# Side-chain replacements in a minibinder against a GNAT family N-acetyltransferase

The starting design was a helical minibinder of 79 residues, modelled with its third and fourth helices lying against a GNAT family N-acetyltransferase from Actinomycetota. All structures and binding outcomes here were computed, and none was measured.

Target sequence: MIVDRGRNVGVGSISFHGGPDERGMVEIGLGIAQTEQGQGFATEALSGMWDWAATQADVKLLRYTVSPENLPSIAIIKKFGFPLVGEQIDEEDGLELIYEISVEDYLTSAVE

Starting binder sequence: SLSFEDFENMSEEEIEELIEEFKEKIEELEEERPERRGLVSSMAFIEKGLRDLLREGASKRLIATFAFILYAALSAFFN

Folding the sequences together gives this model.
């Protein structure tokens, strides 16, 4: 991937895909760097983003989409315990797995 | 060009000034590229998070995370 400028190369890209939809679903997309340092930072960033999103009154569902070939990102989402709920075909990225958890379940599991 | 460490070292006052600059750029994008409404919505949601975290006194590291993500998204569009 990308030129090293301190830590901003090690994370790849992380973004919300808009605010909550009509069901209260918020999605994060992740293009993670292939390094362990990138995975550690990405895990920390996702935790903070989910924790913040879970406090918003109009957010009910948290969704993470990822290519099955993106093993570092899959390893990260497994740490959060989001269940696999489906698949989709993205015109640019191809097959993507859909992991999703309710805010209620997220807050229960985040007590650790 | 700003790094994650630069955001982590900023004072609250510096972050507040940067948020206003981000808001101006988001508004500019909304006016100039209405077909990019989804992107604008994403940036606005992150900006809201950044403001909430700053107001609540969240850790500098978490505030820097949101600021860096928003900065990177804006930089990718305007570079």

On binder helix 3, S42 hydrogen bonded to the backbone of target F16 and G18, and I46 rested on target F16. Binder F45 lay among target F16, G19, P20, V26 and W52. Binder K48, D52 and L53 also met W52, and K48 hydrogen bonded to target Q56.

Binder helix 4 followed a target helix. Its R61 formed a salt bridge with target E44, while L62, T65 and F66 covered target G48, A45, and M49 with W52, respectively. Binder F68 and I69 reached target V11, I14 and M49, and F4 from helix 1 touched target F41.

Each step made one or more replacements in the parent sequence, meaning the best design up to that point, and was compared with it.

## Step 1: L53F

Binder L53, on helix 3, packed against target W52. The predicted effect of L53F on target engagement was a large reduction relative to the parent sequence.

No reliable pose emerged, so the new contacts were unknown. A rigid phenyl ring may have been too bulky for the space beside the tryptophan. Leucine was kept.

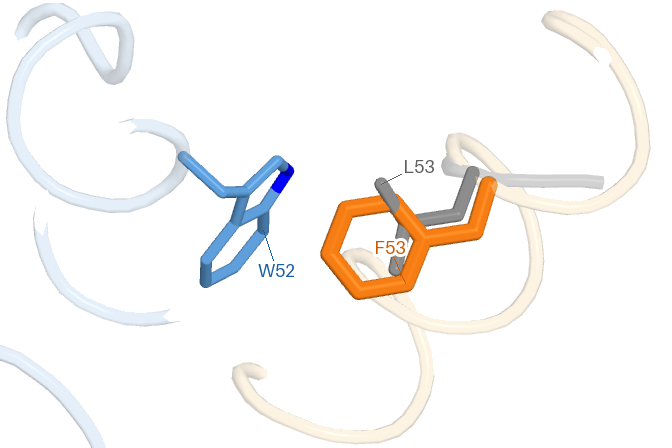
L53F beside target W52, with the old side chain in gray, the new one in orange and target residues in blue. The close-ups each come from a single predicted structure, whose polar contacts are dashed; the description keeps to bonds found in a majority of the models.

## Step 2: G38K

Binder G38, on helix 3, only grazed target G18. Computed against the parent sequence, G38K came out positive for binding.

The lysine lay against H17 and G18 in a target loop. Elsewhere, binder F68 and I69 gained contact with target G12 and V11, while binder F4 and R61 lost their packing on target F41 and E44. The long side chain probably supplied surface for the loop to rest on, which glycine could not. G38K was carried forward.

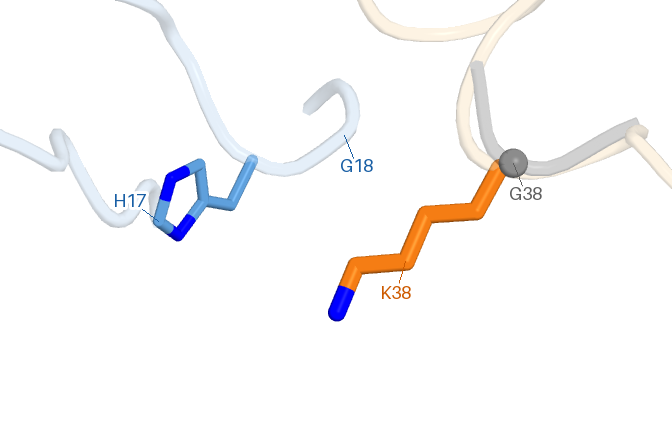
G38K with target H17 and G18.

## Step 3: F4H and F68L

Binder F4 packed on target R7 and V11 and made a backbone hydrogen bond to N8, while binder F68 covered target N8, V11 and G12. When F4H and F68L were introduced together, predicted binding was essentially unchanged.

The pose shifted, with L68 settling on target F41 and H4 only brushing it. Binder R61 and F66 gained packing on target E44 and G48, while binder F45 and I69 left target V59 and V11. The gains and losses may have cancelled. Neither replacement was kept.

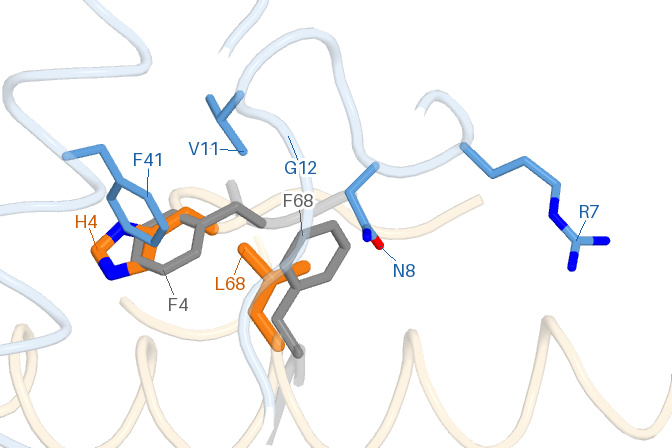
F4H and F68L with target R7, N8, V11, G12 and F41.

## Step 4: S42G

Binder S42, on helix 3, packed against target F16 and G18 and hydrogen bonded to their backbone. With S42G, the binder was predicted to bind the target more readily.

Glycine made only faint contact with target F16, G18 and G19. Binder F4 moved from target R7, N8 and V11 back to F41, and binder R61 and F66 gained packing on target E44 and G48. Removing the side chain may have let the helix seat better against the loop, outweighing the lost hydrogen bonds. S42G joined G38K in the parent sequence.

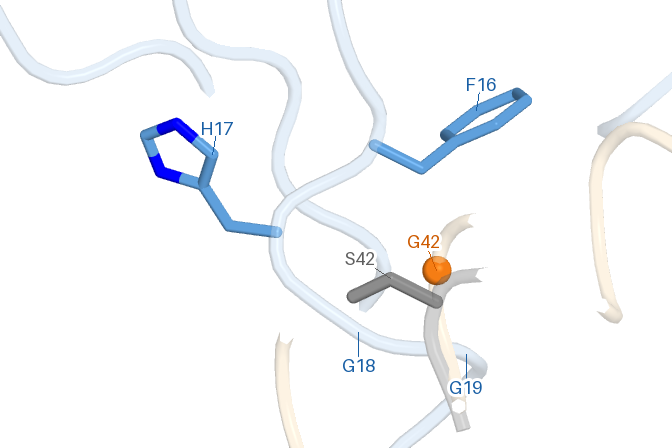
S42G with target F16, H17, G18 and G19.

## Step 5: G42A

Binder G42 lay lightly against target F16, G18 and G19. G42A sharply reduced predicted engagement relative to the parent sequence.

The new methyl group pressed on target G18, and binder K38, F66 and F68 lost contact with target H17, G48 and F41, respectively. Both alanine and serine thus fared worse than glycine, which suggested that there was little room for any side chain. Serine may have repaid some of that cost through its hydrogen bonds. Glycine stayed.

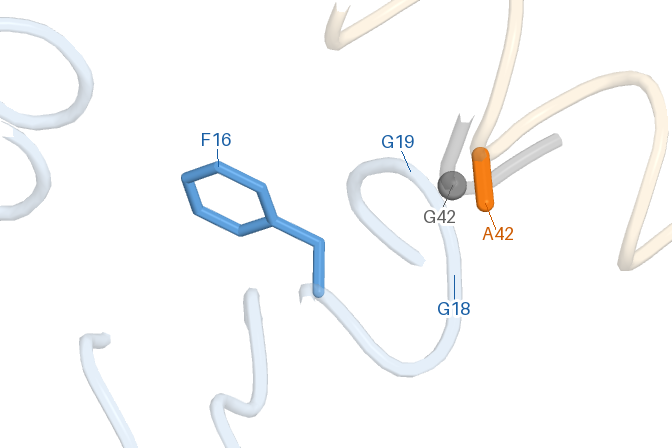
G42A with target F16, G18 and G19.

## Step 6: S41E and I46L

On binder helix 3, S41 hydrogen bonded to the backbone of target G19, and I46 packed on target F16. The computed outcome of S41E with I46L was positive for binding.

E41 rested on target G18, and L46 kept the contact with F16. Binder T65 and I69 both gained packing on target F41, although I69 left M49. Glutamate and leucine both suit a helix, and leucine's different branching might have fitted the F16 ring better, but their contributions could not be separated. Both were carried forward.

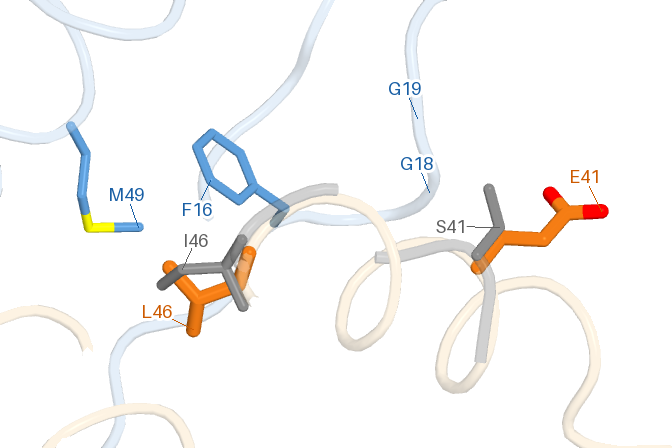
S41E and I46L with target F16, G18, G19 and M49.

## Step 7: E24R and R37K

Neither binder E24, on helix 2, nor R37, on helix 3, had a lasting contact with the target. Introducing E24R and R37K left predicted binding about where it had been.

The new residues also stayed clear of the target, which probably explained why even a charge reversal made little difference. The parent sequence was retained.

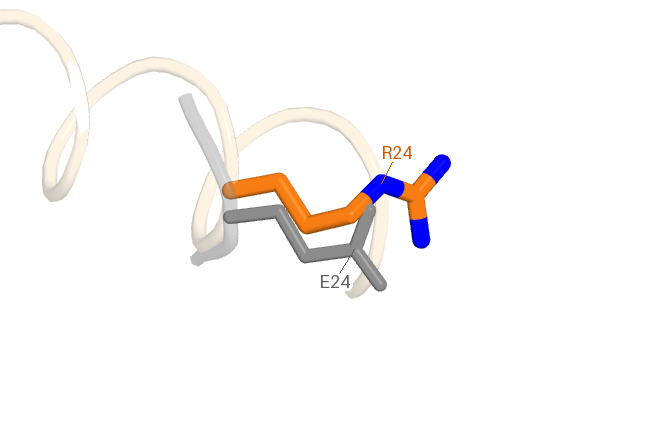
E24R, with no target residue close enough to be drawn.

## Step 8: L46F and I69P

Binder L46 packed on target F16, and binder I69, on helix 4, on target I14 and F41. Carrying L46F and I69P, the binder was predicted to bind less readily.

F46 spread over target S15, F16 and M49, while P69 touched V11 in place of I14 and F41. Binder F4 shifted toward target N8 and V11, and both it and binder T65 lost target F41. Proline lacks the backbone NH that a helix needs and may have distorted helix 4, though the larger ring at position 46 could also have contributed. Both were dropped.

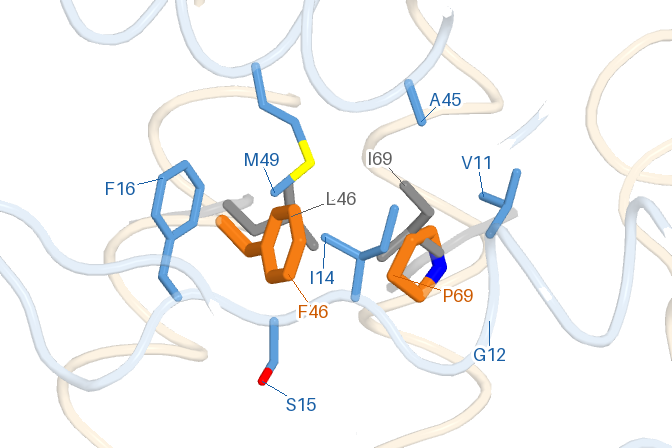
L46F and I69P with target V11, G12, I14, S15, F16, A45 and M49.

## Step 9: E5Y and F66Y

Binder E5, on helix 1, lay against target R5, and binder F66 packed on G48, M49 and W52 of the target helix. Predicted engagement with E5Y and F66Y fell far below that of the parent sequence.

Y5 had no stable contact. Y66 hydrogen bonded to the backbone of target G48 and still touched G48 and M49, but lost W52. The hydroxyl may have pulled the ring out of a snug nonpolar site, although the pair left the cause uncertain. Neither was kept.

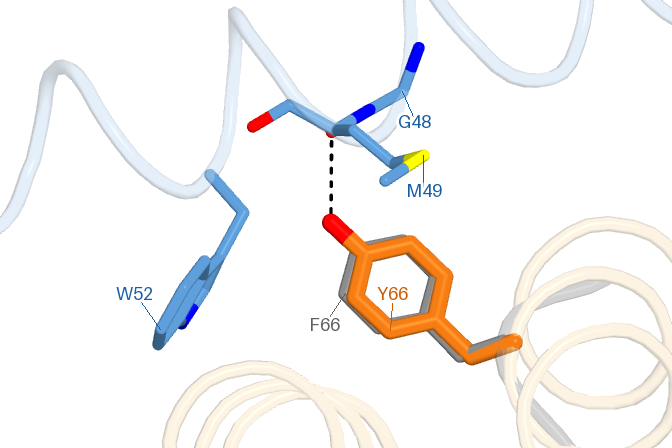
F66Y with target G48, M49 and W52.

## Step 10: E56A and A72N

Binder E56, on helix 3, and A72, on helix 4, had no steady partners on the target. Compared with the parent sequence, E56A with A72N was computed to be flat for binding.

A56 remained out of contact, while N72 reached target N8. That peripheral touch apparently added little, and the pair was not adopted.

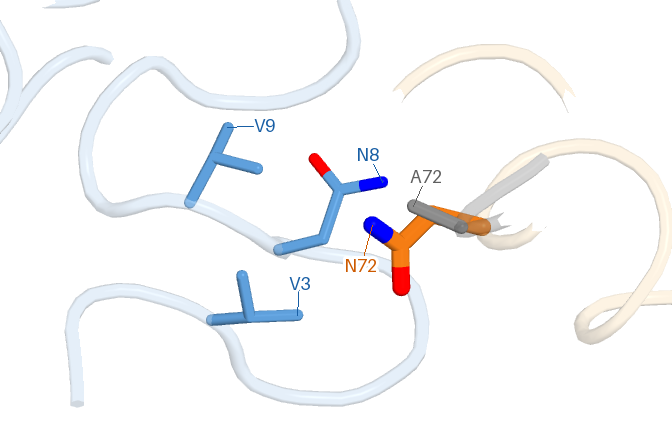
A72N with target V3, N8 and V9.

## Step 11: G49Y

Binder G49, on helix 3, made only slight contact with target W52. When G49Y was introduced, predicted binding was greatly weakened.

The tyrosine packed on target M49 and W52 and hydrogen bonded to the M49 backbone, but the pose moved. Helix 4 picked up contacts with target F41 and A45, while binder F4 lost target F41, and binder K38 lost both target H17 and its backbone hydrogen bond with G18. The ring probably acted as a wedge where glycine had allowed a close approach. Glycine was retained.

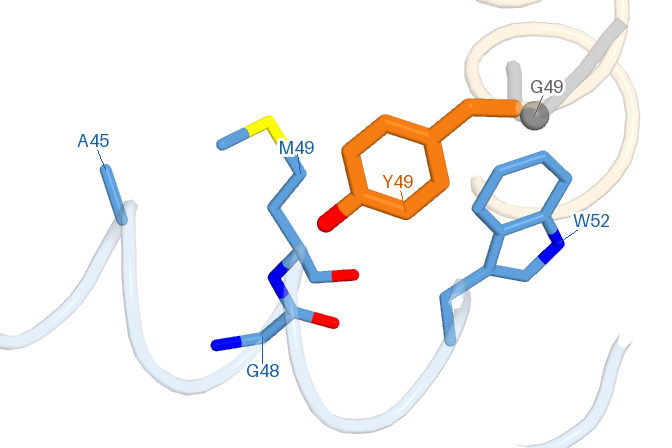
G49Y with target A45, G48, M49 and W52.

## Step 12: A72N

Binder A72 had no persistent target contact in the parent sequence. With A72N alone, the binder was expected to bind as before.

The pose shifted, N72 just brushed target M1, and binder I69 lost target F41. The asparagine's partner differed from that in step 10, suggesting that it had no defined site. It was not kept.

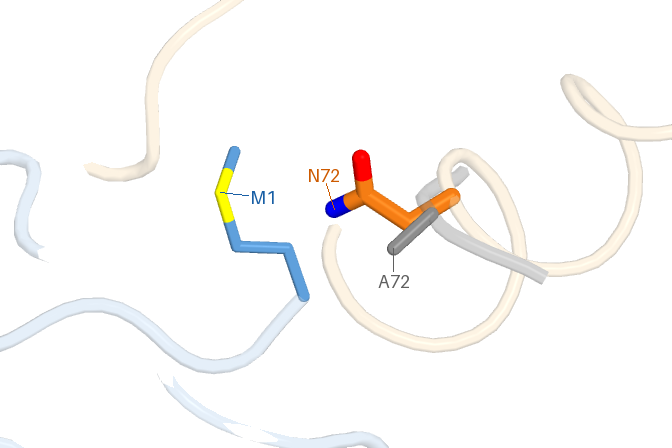
A72N with target M1.

## Step 13: F66W

Binder F66 sat over target G48, M49 and W52. The modelled effect of F66W was a large drop in engagement relative to the parent sequence.

Tryptophan kept those partners and added target F16, but binder R61 lost its packing on target E44. The larger ring may have propped helix 4 away from the target helix, so that wider contact came with a poorer fit. Phenylalanine stayed.

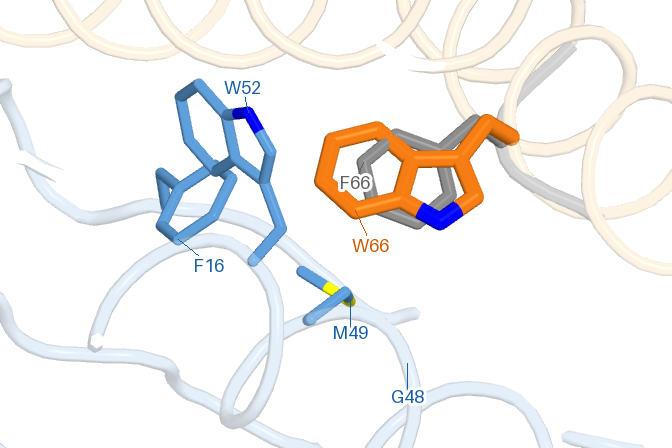
F66W with target F16, G48, M49 and W52.

## Step 14: A72N and A73N

Binder A72 and A73, on helix 4, both lacked steady contact with the target. The computed outcome of A72N with A73N was level with the parent sequence.

N72 touched target V3, and N73 hydrogen bonded to the backbone of I14 in a target strand. Such a bond may gain little because both groups must give up bonds to water. Both alanines were retained.

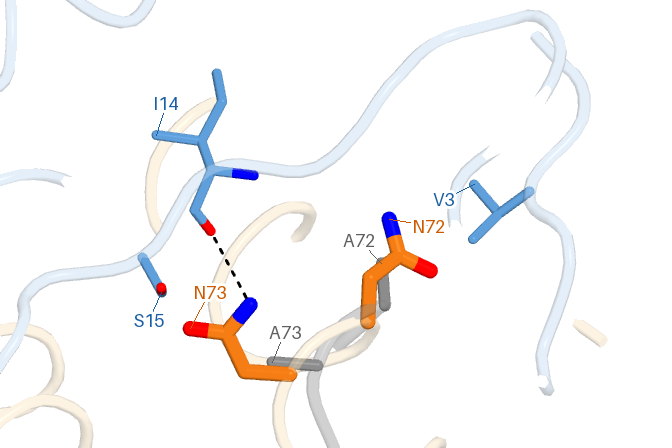
A72N and A73N with target V3, I14 and S15.

## Step 15: E41D and F66V

Binder E41 rested on target G18, and binder F66 on target G48, M49 and W52. Introducing E41D and F66V severely weakened predicted binding.

The complex could not be placed with confidence, so no contacts explained the result. Valine might have left the aromatic site underfilled, and aspartate is shorter and less suited to a helix than glutamate. Either could have been responsible, and both were discarded.

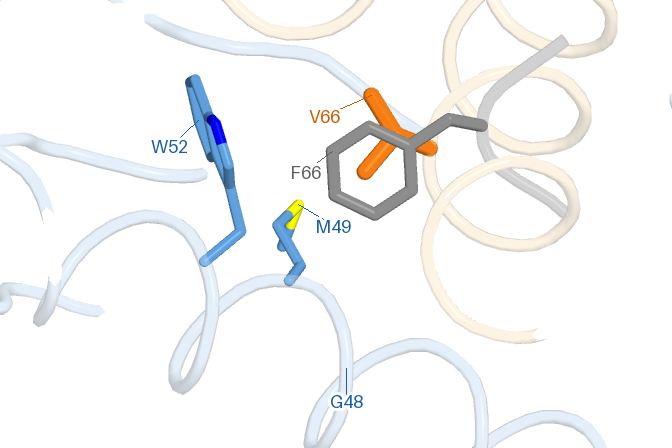
F66V with target G48, M49 and W52.

## Step 16: I69V

Binder I69 packed on target I14 and F41. With I69V, the binder was predicted to engage the target about as readily as before.

Valine held both contacts despite being one carbon smaller. A branched nonpolar residue of either size seemed sufficient here. The parent sequence kept isoleucine.

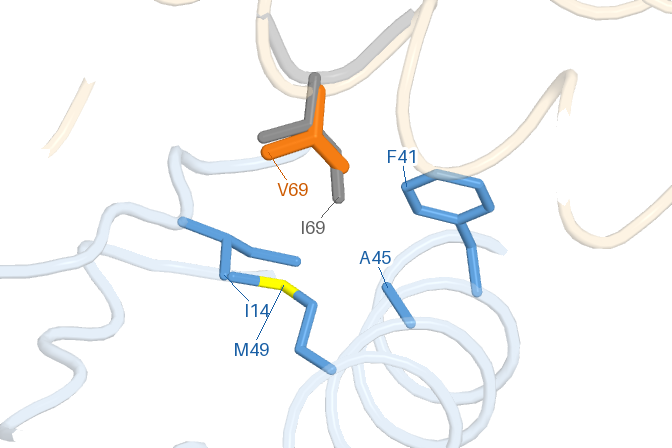
I69V with target I14, F41, A45 and M49.

## Step 17: E5W

Binder E5 lay against R5 in a target loop. Predicted engagement with E5W was comparable to that of the parent sequence.

Tryptophan found no steady partner, so the R5 contact appeared dispensable. This pointed to F66Y as the likelier cause of the loss in step 9, although E5Y was never tested alone. E5W was not carried forward.

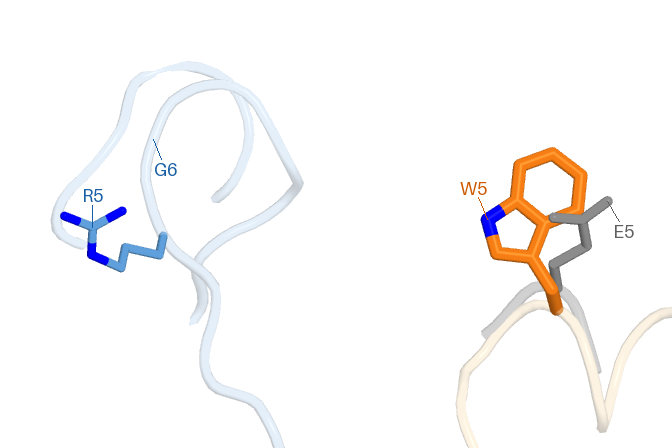
E5W with target R5 and G6.

## Step 18: A73N

Binder A73 made no consistent contact with the target. Computed against the parent sequence, A73N alone was flat for binding.

N73 again hydrogen bonded to the backbone of target I14, while binder I69 lost its packing on target F41. As in step 14, the added bond brought no clear predicted benefit, and alanine stayed.

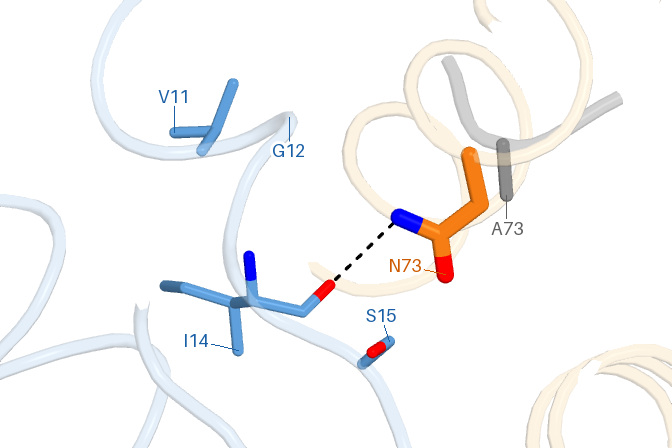
A73N with target V11, G12, I14 and S15.

## The resulting design

The best design came from step 6 and carried G38K, S41E, S42G and I46L, all on helix 3. It was predicted to bind far better than the starting design, and its interface was modelled with confidence.

Resulting binder sequence: SLSFEDFENMSEEEIEELIEEFKEKIEELEEERPERRKLVEGMAFLEKGLRDLLREGASKRLIATFAFILYAALSAFFN

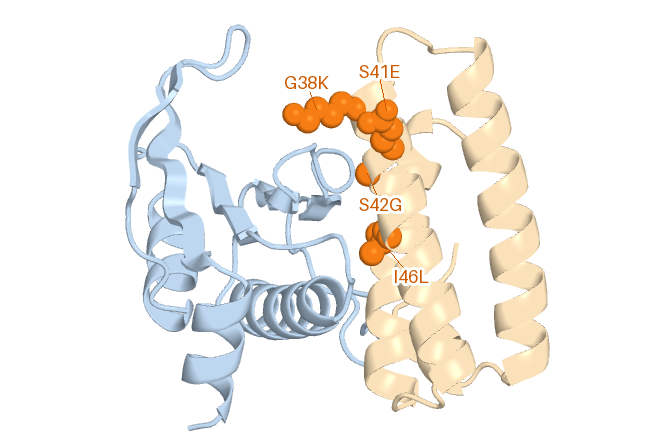
The whole complex, with the target in pale blue, the binder in pale orange and side chains that differ from the start as orange spheres.

## What the predictions favored for this target

Along the target loop from H17 to G19, the predictions favored a long side chain, lysine, at binder position 38 and glycine at 42. Glutamate at binder 41 and leucine at 46 were favored as a pair, resting on target G18 and F16.

The nonpolar center rested on binder F45 and F66, both against target W52, with F45 also reaching target F16 and V26. Binder F4, T65, F68 and I69 gathered around target F41, and position 69 accepted isoleucine or valine. Binder K48, D52 and R61 supplied polar links to target Q56, W52 and E44, though these three and F45 were never varied.

The predictions argued against added bulk in close quarters: alanine at binder 42, tyrosine at 49, phenylalanine at 53 and tryptophan at 66. Tyrosine or valine at 66 and proline at 69 were also suspect, but appeared only in pairs. Peripheral replacements at binder 24, 37, 56, 72 and 73, and tryptophan at 5, changed little. Overall, the models favored a close fit of helices 3 and 4 over extra contacts or hydrogen bonds.